The target was a bacterial histidine phosphatase family protein.

Target sequence: MSEQENHEQVEKFYFVRHGQTHANLSNLAAGAGWDVELNETGIAQARHLAESAALQACIGVKTICVSPMLRARQTAESLNHVLKAETVTVDDLREWHLGEWEKRAWSELPDLFLPDSNPPGGEAQIEFGMRVNQGLQKALSNPGPVLIVAHGGVWHAITKILQIEHGHIANCQLKEVRRAHKNAAWAVV

Starting minibinder: SSLTPRERRILETFRDLAIEARDAGNEESLGFLIKYALGSSNPHYRAAGQAAKDGDWARLERIVAL

Modelled complex:
């Protein structure tokens, strides 16, 4: 039995960004401080993903690790009608706590991912990064393959943690992340 | 200069996670922690990141104790 075969469950996971919310549609900041729900488009996006060939490719998922935020839970519930996996809430996968930036237009706010991002009353960038790192470790400790359902900020942090080149992640876009073995580089498929 | 209570909590968390990652051989987590700290505008966090990058754990403890 090869080392790669022994680590196959730890060597890949899937990630889905929650469906569209009113905040996304209106370009408003929604972090951990605003538990906004999916809008009608977001519900349709989650249903469409649940019925897609992309989700069928990950039917073997054993655990869904979901952010505690309503928008993520609603998305995960829709996907789990198909996946029928165990669901675990991972608090540390909640979105960036944006404090006083919550509910404001992104056009009024500094670029969140610049080095000095420290939303008043929220999480400094380093606090968020450290928290997501813990959340990722907790998620991947569950029986795999794991599907993470969370947020755009969380995805950005995960790509930095795993040192992957990535792109934008859209609402209800599914990413497969894998490596050949424990010491190999992670990649998005 | 002395740390604010928030800065101290953040640095204590950074140190604990960095040591945990080091001891577990979790190079990815340790590298991430270092990168986030080095990218900060806060000079204390940058110094902590550099100490961890250099493997200078005694210096990291001194920074946390500011």
């Amino acid at each position: 039995m090869s080392e790669q075969e022994n680590h196959e469950q730890v060597e890949k996971f899937y990630f889905v960004r929650h469906g569209q919310t009113h905040a996304n549609l209106s370009n408003l900041a929604a972090g951990a401080g605003w538990d906004v729900e999916l809008n009608e488009t977001g519900i349709a996006q989650a249903r469409h993903l649940a019925e897609s060939a992309a989700l069928q490719a990950c039917i073997g998922v054993k655990t869904i690790c979901v952010s505690p935020m309503l928008r993520a839970r609603q998305t995960a519930e829709s996907l789990n009608h198909v996946l029928k996996a165990e669901t675990v809430t991972v608090d540390d996968l909640r979105e960036w706590h944006l404090g006083e930036w919550e509910k404001r237009a992104w056009s009024e706010l500094p670029d969140l991912f610049l080095p000095d991002s420290n939303p008043p009353g929220g999480e400094a960038q380093i606090e968020f990064g450290m928290r997501v790192n813990q959340g990722l470790q907790k998620a991947l400790s569950n029986p795999g393959p794991v599907l993470i359902v969370a947020h755009g900020g969380v995805w950005h942090a995960i790509t930095k943690i795993l040192q992957i080149e990535h792109g934008h992640i859209a609402n209800c876009q599914l990413k497969e992340v894998r490596r050949a073995h424990k010491n190999a580089a992670w990649a998005v498929v | 200069s002395s740390l604010t209570p928030r800065e101290r909590r953040i640095l204590e968390t950074f140190r604990d996670l960095a040591i945990e990652a080091r001891d577990a051989g979790n190079e990815e987590s340790l590298g991430f922690l270092i990168k986030y700290a080095l990218g900060s505008s806060n000079p204390h966090y940058r110094a902590a990141g550099q100490a961890a990058k250099d493997g200078d754990w005694a210096r990291l403890e001194r920074i946390v104790a500011l």

Every structure and binding outcome here came from a computed prediction of the interface, not a measurement.

The first mutant was L17P/E28M, and modelled binding moved downward relative to the start. Binder L17 had rested against target M130 and Q134, while binder E28 had formed a salt bridge with target R179. The mutant could not be placed reliably, so its contacts were unknown. Proline probably disturbed helix 1, and methionine could not supply the missing charge. The start remained the running best.

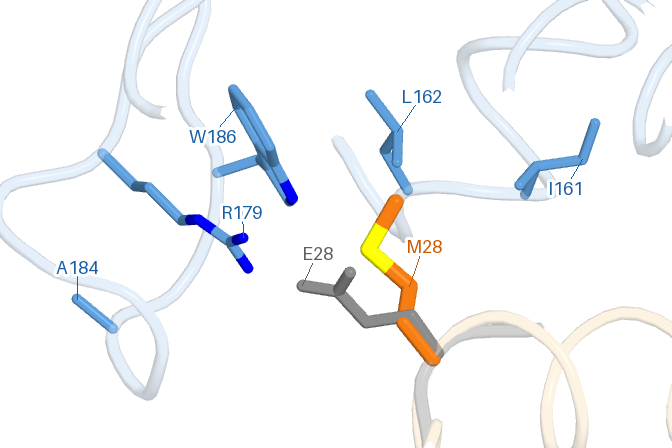
E28M is overlaid on the earlier pose near target I161, L162, R179 and W186, with the old side chain gray, the new one orange and target residues blue. Dashes in these pictures mark polar contacts in a single prediction; some don't hold up in repeat predictions, and the text doesn't count them.

Bearing S41H, the binder was predicted to hold the target about as strongly as before. This loop position traded a hydrogen bond to target D116 for packing against P115 and D116, and binder S29 picked up a hydrogen bond to target Q134. The changes may have balanced out, and serine stayed.

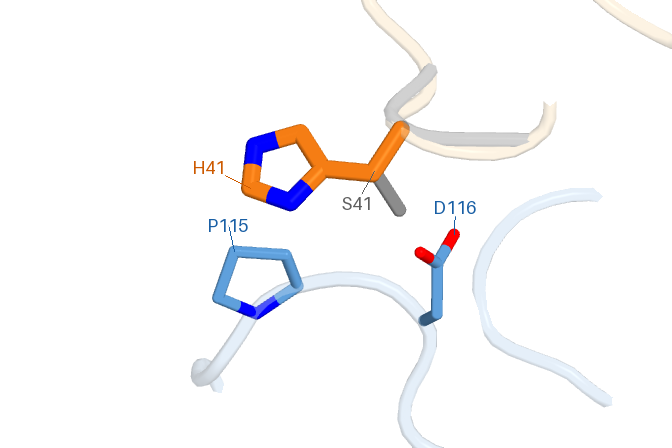
S41H is shown beside target P115 and D116, with the old binder overlaid on the new pose.

Next came K35R/S40Q, for which computed binding improved greatly. In helix 2, lysine had only grazed target Q163, whereas arginine lay against it and hydrogen-bonded to the backbone of target I161. In the following loop, serine had lacked a lasting contact, but glutamine reached target I126. Longer reach plausibly helped at either position, and both mutations entered the running best.

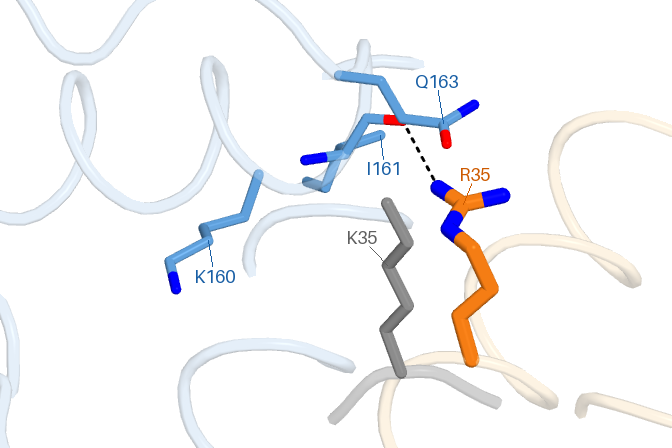
K35R is shown with target K160, I161 and Q163.

Predicted affinity for R35K/A37E fell sharply. Returning to lysine removed the bond to target I161 and most of the contact with Q163. Binder A37 had brushed target I126, but glutamate found no steady partner, and the binder adopted a different pose. Losing arginine and placing a charge near a hydrophobic residue could both have hurt. Neither was kept.

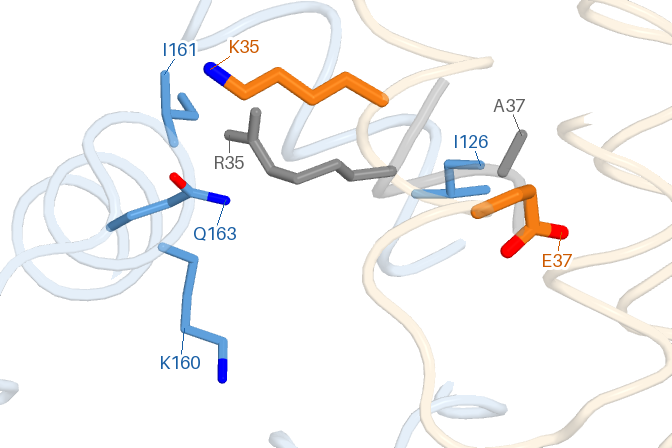
R35K and A37E are shown with target I126, K160, I161 and Q163.

With E28I/G39S, recognition of the target was expected to improve. Binder position 28 gave up its salt bridge to target R179 and settled against I161, suggesting that nonpolar contact suited this spot. S39 lightly met target P115, where glycine had made no stable contact. Although binder R35 lost its bond to the I161 backbone, this pair became the running best.

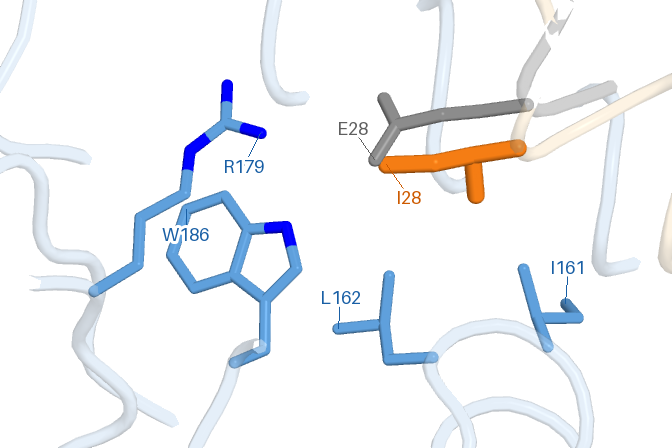
E28I is shown with target I161, L162, R179 and W186.

After R35N/S41N, the model put binding far below the running best. Binder R35 had by now been bonding to the backbone of target K160 and leaning on Q163; the shorter asparagine merely skimmed Q163. Binder N41 kept the main-chain bond to target D116 but lost serine's side-chain bond. New hydrogen bonds elsewhere, to target N118 and D116, apparently did not compensate, and the pair was dropped.

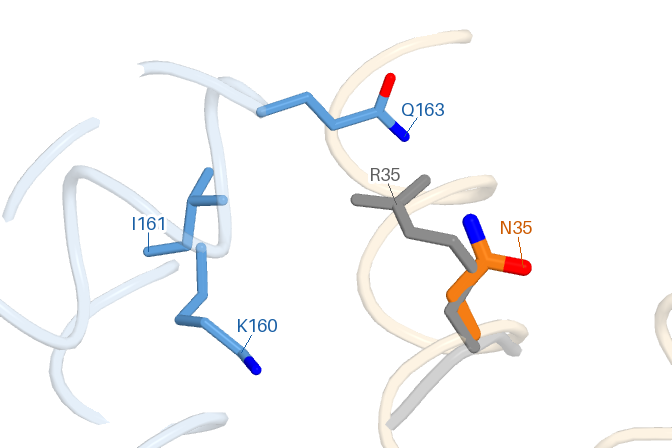
R35N is shown with target K160, I161 and Q163.

Carrying R35P/Y36W, the binder was predicted to bind much less strongly. Proline erased arginine's contacts and probably strained helix 2. Tryptophan hydrogen-bonded to target Q125 and stayed against I126, but lost tyrosine's contact with G129. The pose shifted, taking binder I10 off target I126 and E127, and moving binder R6 from E127 toward target N118 and P119. The running best stood.

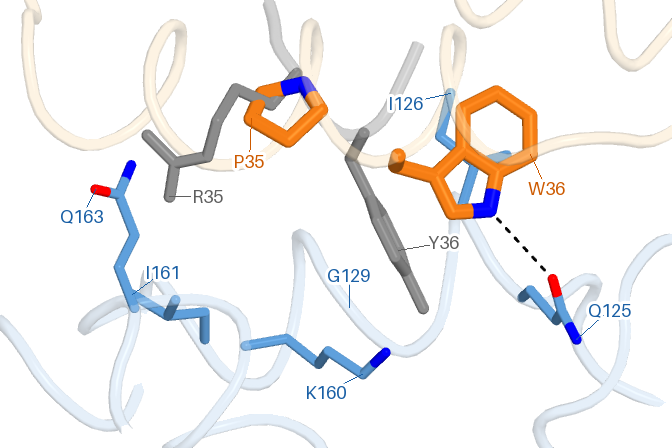
Y36W and R35P are shown with target Q125, I126, G129, K160, I161 and Q163.

For R9L/N42I, computed binding deteriorated badly. Binder R9, in helix 1, had made a salt bridge with target E127, and loop residue N42 had faintly contacted target D116. Neither hydrophobic replacement engaged the target steadily. The lost charge pair was a plausible cause, though it was not tested alone, and both mutations were discarded.

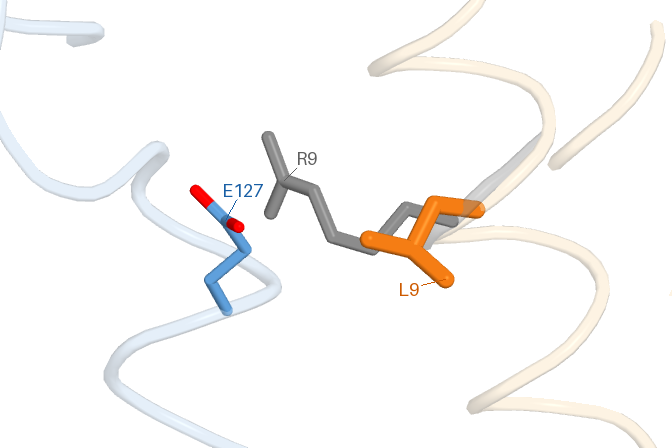
R9L is shown with target E127.

Predicted affinity for F14W stayed about the same. The larger ring in helix 1 retained target M130 and also reached I126, but binder I10 lost contact with I126 and binder L33 with M130. Tryptophan seemed to redistribute the packing without adding to it, so phenylalanine remained.

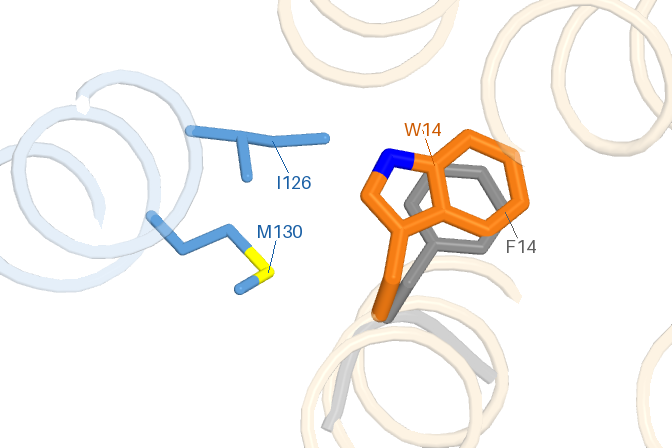
F14W is shown with target I126 and M130.

With F32Y/S39K, recognition was expected to deteriorate steeply. Tyrosine preserved phenylalanine's contacts with target G129, N133, K160 and I161 and added a hydrogen bond to the G129 backbone. Lysine, like serine, only grazed target P115. Binder Y36 gained a bond to the target Q125 backbone, while binder S29 lost one to target Q137. These contacts did not explain so large a drop, and the pair was set aside.

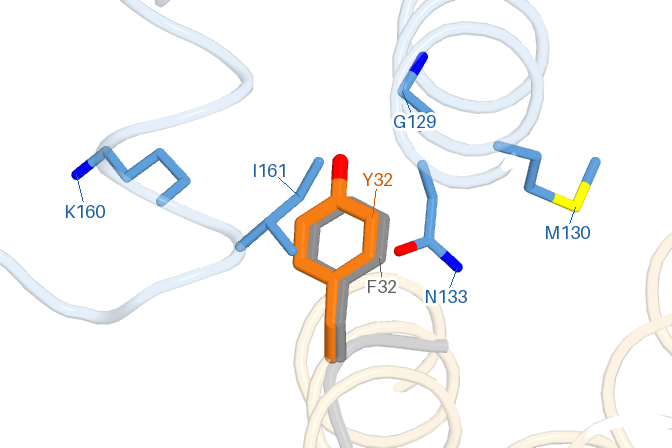
F32Y is shown with target G129, M130, N133, K160 and I161.

After I10V/S29A, modelled binding moved downward. Valine still met target I126 and E127, but binder R6 lost its salt bridge to E127. Alanine lacked the hydroxyl that had bonded to target N133 and Q137, and made only a main-chain bond to N133. Those polar losses probably outweighed a new bond from binder Y36 to the target Q125 backbone. Neither mutation was carried forward.

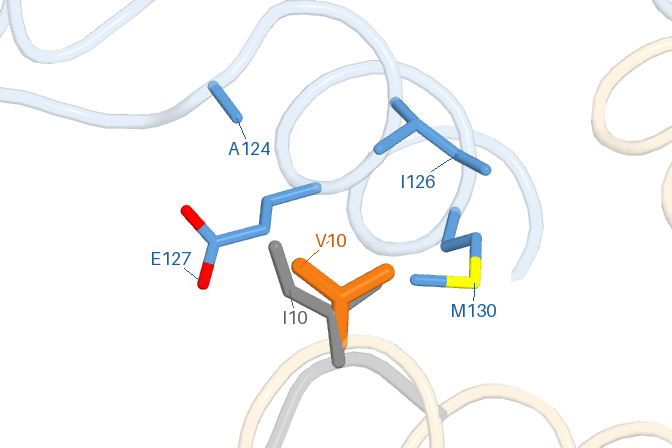
I10V is shown with target A124, I126, E127 and M130.

Bearing R6E/F32N, the binder was predicted to hold on far more weakly. R6 had bonded to the backbone of target G122 and paired with E127; glutamate instead put two negative charges close together. Asparagine hydrogen-bonded to target N133 and still touched I161, but gave up the ring's contacts with G129 and K160. Binder R35 also lost its bond to K160. Repulsion and thinner packing likely both contributed, and the running best was unchanged.

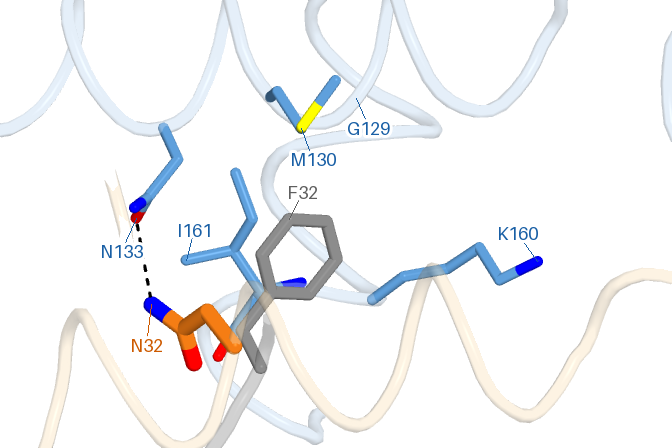
F32N is shown with target G129, M130, N133, K160 and I161.

Next came Y36L, for which computed binding improved. Leucine kept target I126 and G129 while letting go of Q125, and binder L33 eased away from target M130. No added contact explained the gain, but a compact aliphatic side chain may have fitted the target helix more comfortably than a ring. This mutant became the running best.

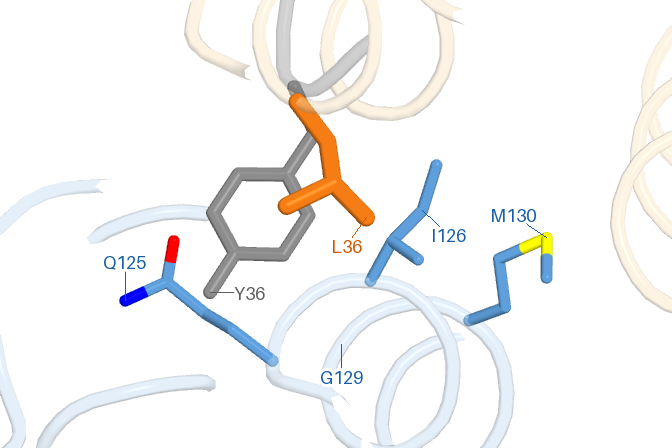
Y36L is shown with target Q125, I126, G129 and M130.

Predicted affinity for S41P/W57D was essentially level. Proline exchanged serine's hydrogen bonds to target D116 for packing against P115 and D116, much as histidine had. Binder position 57, in helix 4, had no lasting target contact with either side chain. The pair was not adopted.

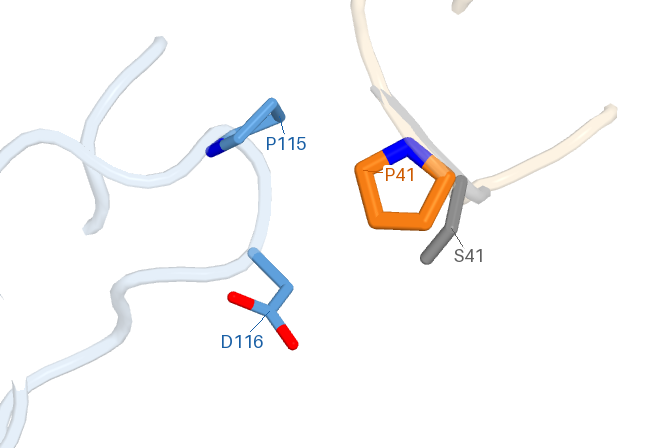
S41P is shown with target P115 and D116.

With T13F/L33R, recognition was expected to become much worse. Phenylalanine touched target M130 as threonine had. Leucine had only skirted target M130 and N133, whereas arginine pressed against N133 and hydrogen-bonded to Q134. Binder L17, however, lost M130. Extra bulk and charge may have upset the hydrophobic cluster around that methionine, and the mutations were left out.

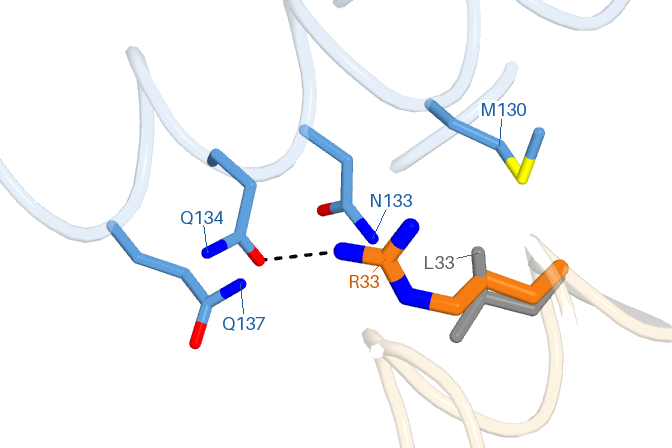
L33R is shown with target M130, N133, Q134 and Q137.

The best design overall was E28I/K35R/Y36L/G39S/S40Q, which had a confidently modelled interface and was predicted to bind far better than the start.

Final sequence: SSLTPRERRILETFRDLAIEARDAGNEISLGFLIRLALSQSNPHYRAAGQAAKDGDWARLERIVAL

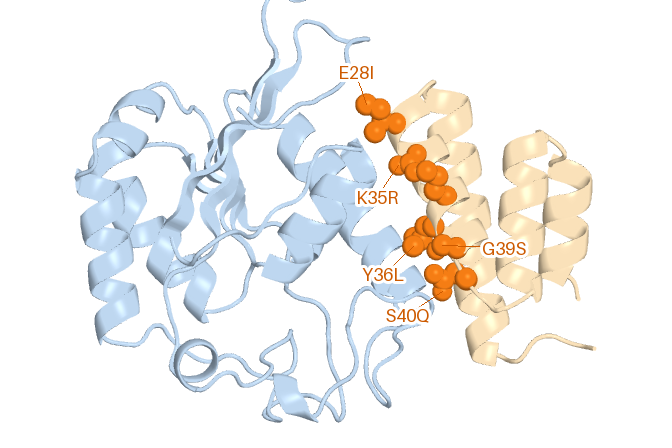
The whole final complex is shown with the target pale blue, the binder pale orange and the side chains that differ from the start as orange spheres.

Overall, the predictions favored a hydrophobic binder face over target I126, G129, M130 and I161. Binder I10, T13, F14 and L17 supplied it from helix 1, I28, F32 and L36 from helix 2, and Y45 from helix 3. Leucine over tyrosine at 36 was the only gain isolated by a single mutation.

Around that face, they favored polar side chains with specific partners: arginine at 6, and probably 9, for target E127; serine at 29 for target N133 and Q137; arginine at 35 for the target backbone at K160 or I161 and for Q163; and glutamine at 40 for target Q125 and I126. Binder position 41 tolerated either hydrogen bonding or packing at target D116, and position 14 accepted a larger ring.

With the caveat that these changes came in pairs, the predictions argued against proline in the contacting helices, negative charge facing target E127, replacing binder R35 or F32, and charged residues at binder positions 33 and 37 beside the hydrophobic patch.